The target was the LexA repressor DNA-binding domain-containing protein.

Target sequence: MKNNNPRPVAQRCEVFQNVFDILLFAGHATKPFTSHDIQECVMDASINTIQNYLADLKERGYIEKDSNRTYVATQFTKDLLNVEGKIKP

Starting nanobody, numbered sequentially along the chain: QVQLQESGGGLVQAGGSLRLSCAASGSLAFLSTMGWYRQAPGKQRELLASITRNGNTNYADSVKDRFTISRDNAKNTVYLQINSLKPEDTAVYYCNSYNPFFDPEKYNYWGQGTQVTVSS

Backbone model:
């Protein structure tokens, strides 16, 4: 169904923050994670909301399936979030 | 970088209560599970209670009847209510934040501690 009412600015900023927090978590995680791991470690949101965020991040190439219910960050995401600032040749 | 600052410690009579607070600042996206530990002189630091981002709690058996952990995610603050205090509760109380998915040598954060002293 098409949404004809755009989200308020405050709500759009909250969604960005939530998605960015998941991205930061994924890039720093040392093992595969599930939507329940996101709920426990990153944000107090419903599993359905979290699964929608994960699907969006997967579609955009930031995370990928590791197994049926688990995800890992893609190499692109890990490279993007390298806080040492090194640029790979 | 995450900074954790404990407060609420002090001198209290046996049977009394204190409420400890731990305020987090800095790179708050790295906060995850928060916990309270204590260390008495000559003893190992022991976990008392922990609470996940979504509110799941865990308690050491020794304190589950007397201590209550809570968090306010909007204020990035975790609390420990400590009731029915005994002289053996005398220790430095530490706030901690860790993420079980992150490298613990890089992303395990501790406060400086707050002294709780229980007199008889």
């Amino acid at each position: 169904m098409k949404n004809n009412n755009p989200r308020p600015v405050a709500q759009r900023c909250e969604v960005f923050q939530n998605v960015f927090d998941i991205l930061l978590f994924a890039g720093h995680a040392t093992k595969p994670f599930t939507s329940h791991d996101i709920q426990e470690c990153v944000m107090d949101a419903s599993i359905n909301t979290i699964q929608n965020y994960l699907a969006d991040l997967k579609e955009r190439g930031y995370i990928e399936k590791d197994s049926n219910r688990t995800y890992v960050a893609t190499q692109f995401t890990k490279d993007l979030l390298n806080v040492e600032g090194k640029i790979k040749p | 970088q995450v900074q954790l600052q404990e407060s609420g410690g002090g001198l209290v009579q046996a049977g009394g209560s204190l409420r400890l607070s731990c305020a987090a600042s800095g790179s708050l996206a790295f906060l995850s599970t928060m916990g309270w530990y204590r260390q008495a002189p000559g003893k190992q630091r022991e976990l008392l209670a922990s609470i996940t981002r979504n509110g799941n709690t865990n308690y050491a058996d020794s304190v589950k009847d007397r201590f209550t952990i809570s968090r306010d995610n909007a204020k990035n603050t975790v609390y420990l209510q400590i009731n029915s205090l005994k002289p053996e509760d005398t220790a430095v109380y530490y706030c901690n934040s860790y993420n079980p998915f992150f490298d613990p040598e890089k992303y395990n954060y501790w406060g400086q501690g707050t002294q709780v002293t229980v007199s008889s």

Nothing here was measured: every structure and every effect on binding was a prediction.

## Variant 1: Ser32Asn + Asp103Ser + Tyr107Phe

In the starting binder, the first template, Ser32 rested against target Cys41, Asp103 grazed target Thr30, and Tyr107 lay against target His28. Should these substitutions be made, the prediction ran, recognition of the target would deteriorate sharply.

Asn32 added a hydrogen bond to the Cys41 backbone, Ser103 brushed His28 and Thr30, and Phe107 still met His28. These contacts did not explain the loss, and the template stayed unchanged.

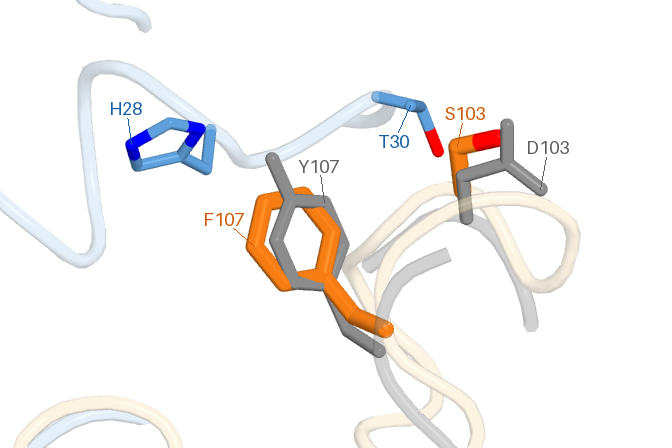
Tyr107Phe and Asp103Ser, with old side chains in gray, new ones in orange, and target His28 and Thr30 in blue. The close-ups each come from a single predicted structure, whose polar contacts are dashed; the text follows the consensus of the predictions, so the two can differ.

## Variant 2: Ala29Tyr + Arg53Val + Phe101Glu

Binder Ala29 skimmed target Asp21 and Leu24, while Arg53 ran along target Glu40 to Met43. Phe101 nestled among target Phe25, Ala29, Lys31, Phe33, Asp37 and Cys41, its backbone hydrogen-bonded to Thr30. When introduced together, these substitutions severely impaired predicted binding.

The variant could not be placed reliably on the target and was dropped. Burying glutamate in a largely nonpolar pocket near Asp37 was a plausible cause, though not an isolated one.

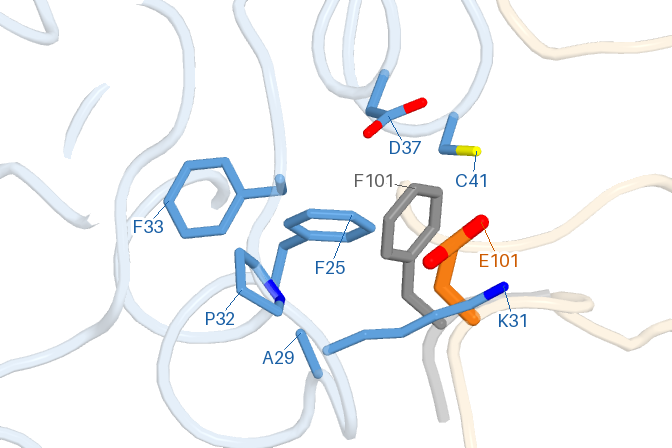
Phe101Glu among target Phe25, Ala29, Lys31, Phe33, Asp37 and Cys41.

## Variant 3: Leu28Pro

Leu28, in the binder's CDR1 loop, had no lasting contact with the target. The computed effect of Leu28Pro on affinity was beneficial, and this variant became the template.

Pro28 settled against target Asp21. Binder Ser27 gained a hydrogen bond to that aspartate and binder Ala29 reached target Phe25, although Asn54 let go of target Gln39. Proline restricts the backbone, so it may have held the loop in a shape that engaged its neighbors.

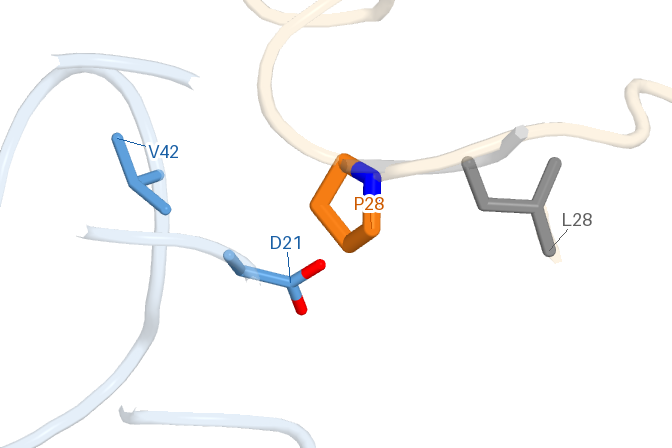
Leu28Pro near target Asp21 and Val42, with the old binder laid onto the new pose.

## Variant 4: Phe101Leu

Phe101, in CDR3, filled the pocket lined by target Phe25, Phe33 and their neighbors. There was reason to expect that Phe101Leu made binding weaker, so phenylalanine stayed.

Leucine kept the backbone bonds to target Thr30 but packed against only Phe25 and Asp37. A new salt bridge from binder Arg53 to target Asp44 did not compensate. The pocket probably needed the breadth of an aromatic ring.

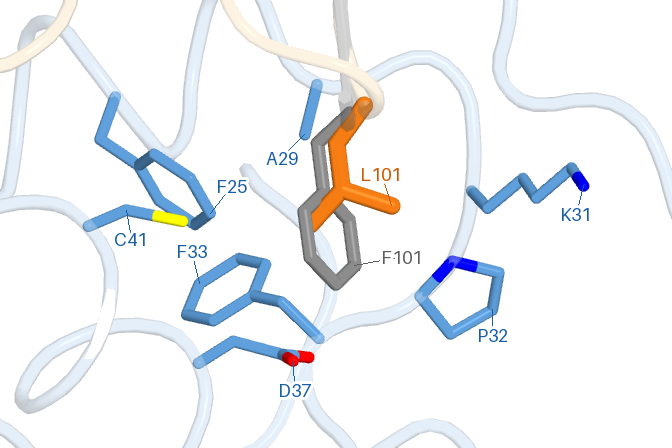
Phe101Leu among target Phe25, Ala29, Lys31, Phe33, Asp37 and Cys41.

## Variant 5: Ser32Lys + Asn99Thr + Phe102Tyr

Binder Ser32 touched target Cys41, Asn99 touched target Phe25, and Phe102 covered target Phe25, His28 and Ala29. Should all three be replaced, recognition was expected to deteriorate greatly, and the template was kept.

Lys32 and Thr99 retained those partners. Tyr102 hydrogen-bonded to the backbone of target Leu24 but left target Ala29, and the recently gained CDR1 contacts disappeared. The added hydroxyl may have displaced that loop, though either other substitution could have contributed.

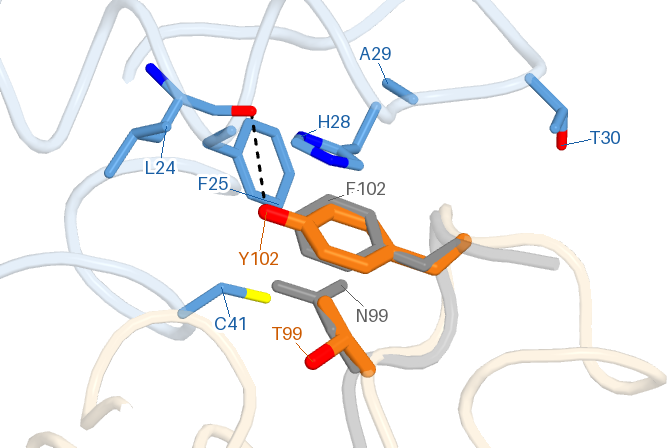
Phe102Tyr and Asn99Thr beside target Leu24, Phe25, His28 and Ala29.

## Variant 6: Arg53Phe

In the template, Arg53 of CDR2 leaned on target Val42 and hydrogen-bonded to its backbone. When introduced, Arg53Phe had essentially no effect on modelled binding and was not adopted.

Phe53 lay along target Cys41, Val42 and Met43, and both it and binder Asn54 formed backbone bonds with target Glu40. Backbone pairing and nonpolar contact apparently served as well as arginine had.

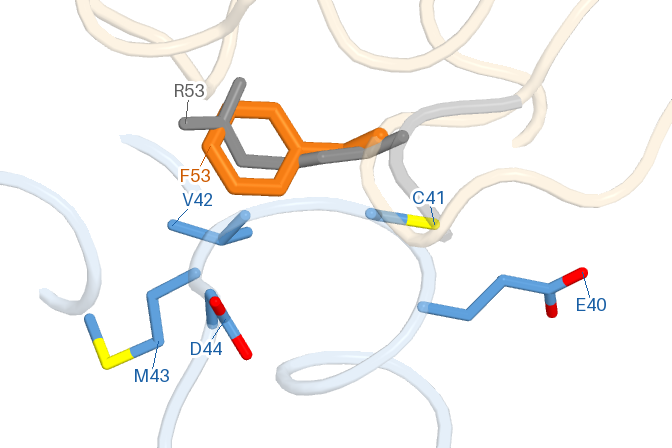
Arg53Phe alongside target Glu40 through Asp44.

## Variant 7: Pro28Lys + Arg53Ile + Phe102Lys

Binder Pro28 met target Asp21, Arg53 met target Val42, and Phe102 spanned target Phe25, His28 and Ala29. Under these substitutions, predicted binding was far worse, and none was kept.

Ile53 made the same contacts as Phe53 had, but Lys28 found no stable partner and Lys102 held only His28. Binder Ser27, Ala29 and Asn99 also disengaged. Losing the grip around target Asp21 and Phe25 probably outweighed several new CDR2 contacts.

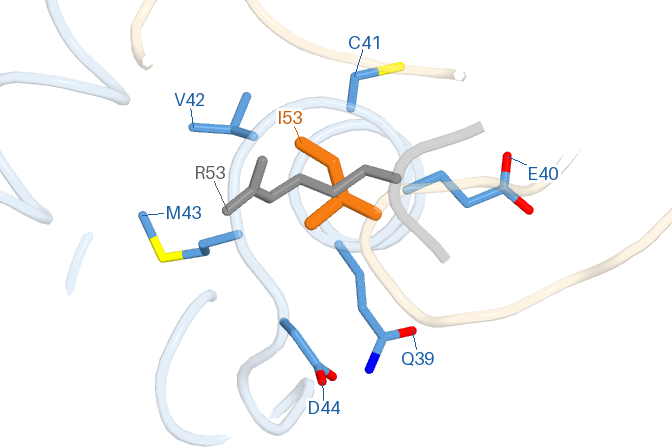
Arg53Ile alongside target Gln39 through Asp44.

## Variant 8: Ser27Gly

Binder Ser27 formed a hydrogen bond with target Asp21. The expected effect of Ser27Gly on affinity was detrimental, so serine remained.

Glycine made no persistent contact, and a new backbone bond between binder Asn54 and target Glu40 did not offset that. A hydroxyl suits a carboxylate well, and removing it may also have left the loop more flexible.

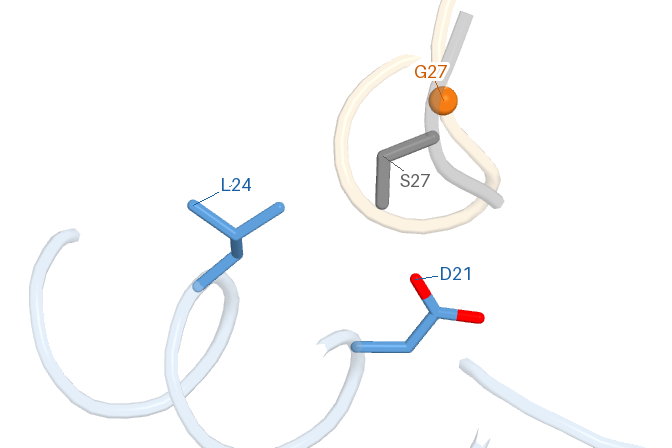
Ser27Gly near target Asp21 and Leu24.

## Variant 9: Pro100Glu

Pro100, in CDR3, sat against target Cys41. There was reason to expect that Pro100Glu made binding neither stronger nor weaker, and the template stood.

Glutamate gave up Cys41 and only brushed target Lys31. The proline contact seemed to contribute little, unless a weak attraction to the lysine balanced its loss.

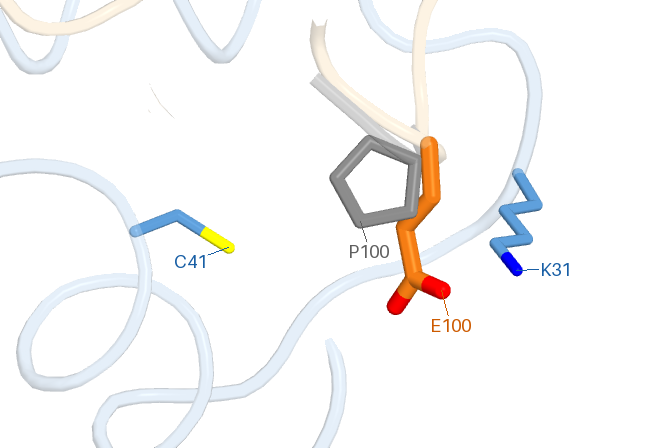
Pro100Glu with target Lys31 and Cys41.

## Variant 10: Ser32Gly + Thr33Ile + Asn108Gln

Binder Ser32 touched target Cys41, whereas Thr33 and Asn108 had no regular partners on the target. Should these substitutions be made, recognition was predicted to improve, and all three entered the template.

Gly32 barely reached Cys41, and the other two stayed out of contact. The gains appeared in CDR2: Arg53 paired its backbone with target Glu40 and touched Met43, while Asn54 hydrogen-bonded to target Gln39. The loops may have settled differently, but no single substitution could take the credit.

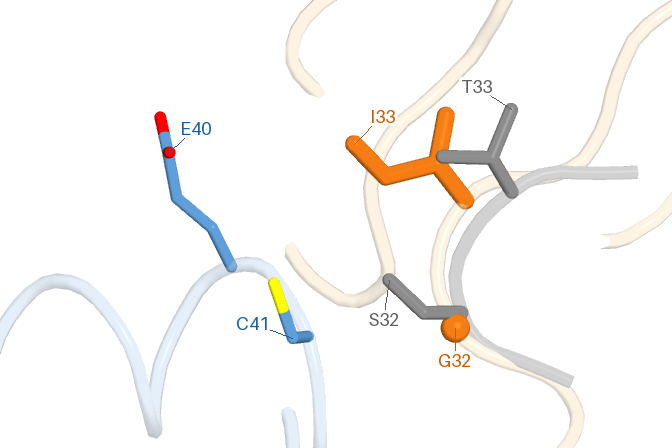
Ser32Gly and Thr33Ile near target Glu40 and Cys41.

## Variant 11: Thr52Ile

Thr52, in CDR2, rested on target Glu40. When introduced into this binder, Thr52Ile impaired computed binding and was set aside.

Isoleucine still touched Glu40, but binder Asn54 lost its hydrogen bond to target Gln39 and its packing against Gln39 and Glu40. The bulkier, nonpolar side chain probably nudged Asn54 away from this polar patch.

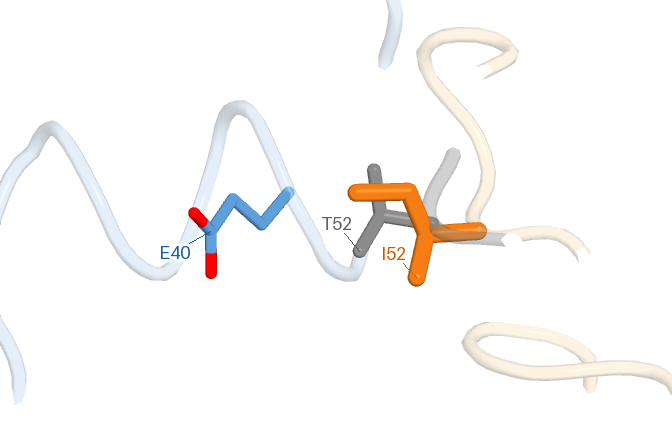
Thr52Ile beside target Glu40.

## Variant 12: Gly32His + Asn54Gln + Phe101Leu

Binder Gly32 grazed target Cys41, Asn54 engaged target Gln39, Glu40 and Asp44, and Phe101 occupied its pocket. Under this combination, modelled binding was worse, leaving the template in place.

His32 packed against Cys41, and Gln54 bonded to the Gln39 backbone but left Asp44. Leu101 retained only target Phe25 and the Thr30 bonds, while binder Arg53 traded its hydrogen bonds to the target backbone for an Asp44 salt bridge. Phe101Leu had been unfavorable alone, so it likely explained some of the decline.

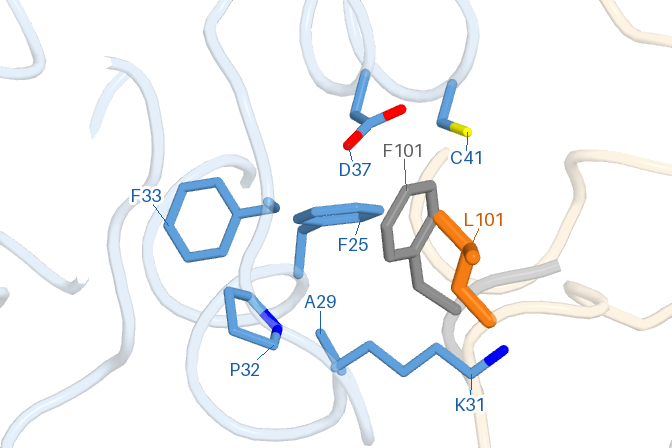
Phe101Leu with target Phe25, Ala29, Lys31, Phe33, Asp37 and Cys41.

## Variant 13: Asn54Lys + Asn99Tyr + Pro100Lys

Binder Asn54 hydrogen-bonded to target Gln39, Asn99 touched target Phe25 and Cys41, and Pro100 also met Cys41. The predicted effect on affinity was strongly detrimental, and the variant was discarded.

No dependable binding geometry emerged. Tyrosine may have crowded the space beside Phe25, but its effect could not be separated from those of the lysines.

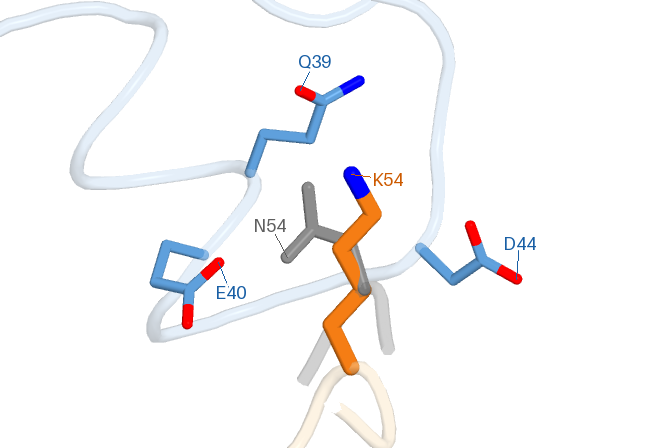
Asn54Lys with target Gln39, Glu40 and Asp44.

## Variant 14: Tyr98Gly

Tyr98, near the start of CDR3, made no sustained contact with the target. There was reason to expect that Tyr98Gly made binding stronger, and it joined the template.

Glycine made no contact either, and binder Arg53 lost its hydrogen bond to target Val42, so the contacts did not account for the gain. Removing the ring might have eased strain in the loop.

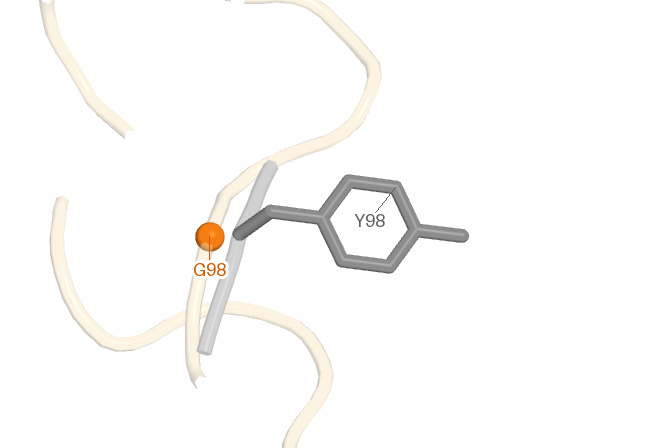
Tyr98Gly, with no target residue close enough to be drawn.

## Variant 15: Arg53Glu + Asn99Tyr + Phe102His

Binder Arg53 lay along target Glu40 to Met43, Asn99 touched target Phe25, and Phe102 covered target Phe25, His28 and Ala29. Should these substitutions be made, recognition was expected to deteriorate drastically, so none was carried forward.

The binder's placement became uncertain. Glu53 could have been repelled by target Glu40 and Asp44, and histidine offered a more polar ring than phenylalanine. Asn99Tyr had now appeared in two such variants, though never alone.

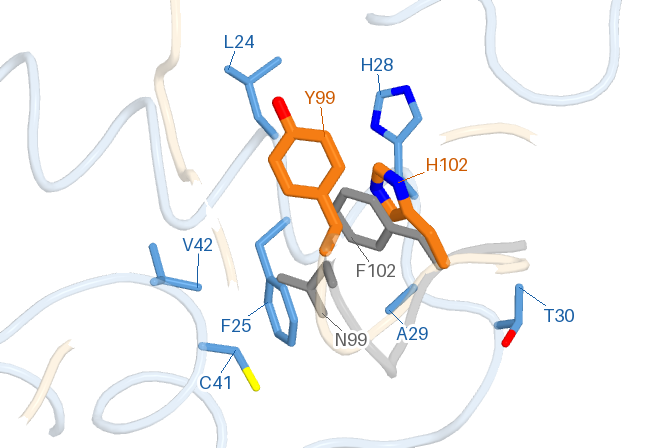
Phe102His and Asn99Tyr near target Phe25, His28, Ala29 and Cys41, with the variant laid onto the template's pose.

## Variant 16: Pro28Phe

Binder Pro28 sat against target Asp21. Under Pro28Phe, predicted binding was worse, and proline was retained.

Like leucine and lysine before it, phenylalanine found no steady partner, and binder Ala29 slipped off target Leu24 and Phe25. This position seemed to depend on proline's backbone shape more than on hydrophobic bulk.

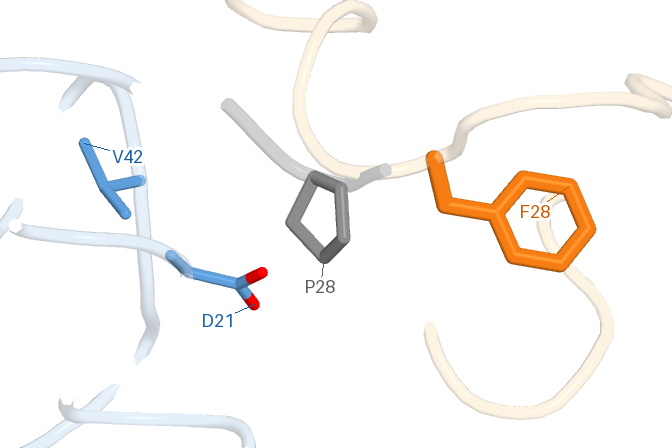
Pro28Phe near target Asp21 and Val42.

## What the predictions favored

The best design was variant 14, carrying Leu28Pro + Ser32Gly + Thr33Ile + Tyr98Gly + Asn108Gln. It was predicted to bind far better than the starting nanobody, with a confidently modelled interface.

Final sequence: QVQLQESGGGLVQAGGSLRLSCAASGSPAFLGIMGWYRQAPGKQRELLASITRNGNTNYADSVKDRFTISRDNAKNTVYLQINSLKPEDTAVYYCNSGNPFFDPEKYQYWGQGTQVTVSS

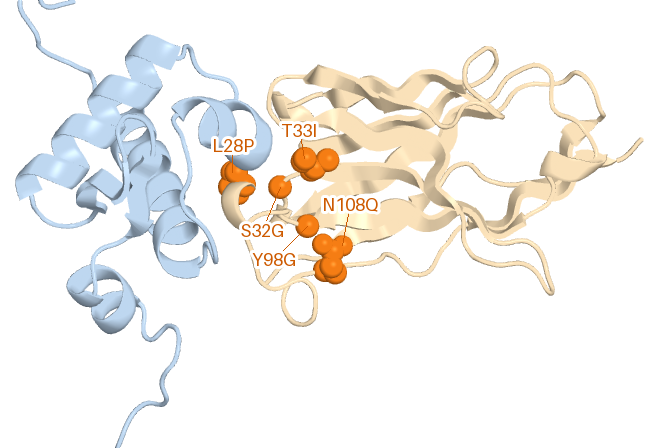
The final complex, with the target in pale blue, the binder in pale orange, and side chains that differ from the start as orange spheres.

The predictions favored an aromatic core in CDR3, with Phe101 filling the pocket around target Phe25 and Phe33, and Phe102 covering target Phe25 and His28. Binder Phe30 and Tyr107 also rested on His28. In CDR1, they favored a hydrogen-bonding Ser27 and a rigid Pro28 facing target Asp21.

In CDR2, small polar residues suited target Gln39 and Glu40, which were met by binder Thr52, Asn54 and Asn56. Binder position 53 accepted arginine or phenylalanine, and position 100 in CDR3 accepted proline or glutamate. Glycine was favored at 98, and at 32 as part of a combination, suggesting that loop shape mattered alongside direct contact.

The clearest things to avoid in the binder were shrinking Phe101, replacing Pro28, removing the Ser27 side chain and putting isoleucine at 52. More polar residues at 102, tyrosine at 99, larger residues at 32 and glutamate at 53 or 101 were also suspect, though that evidence came only from combined substitutions.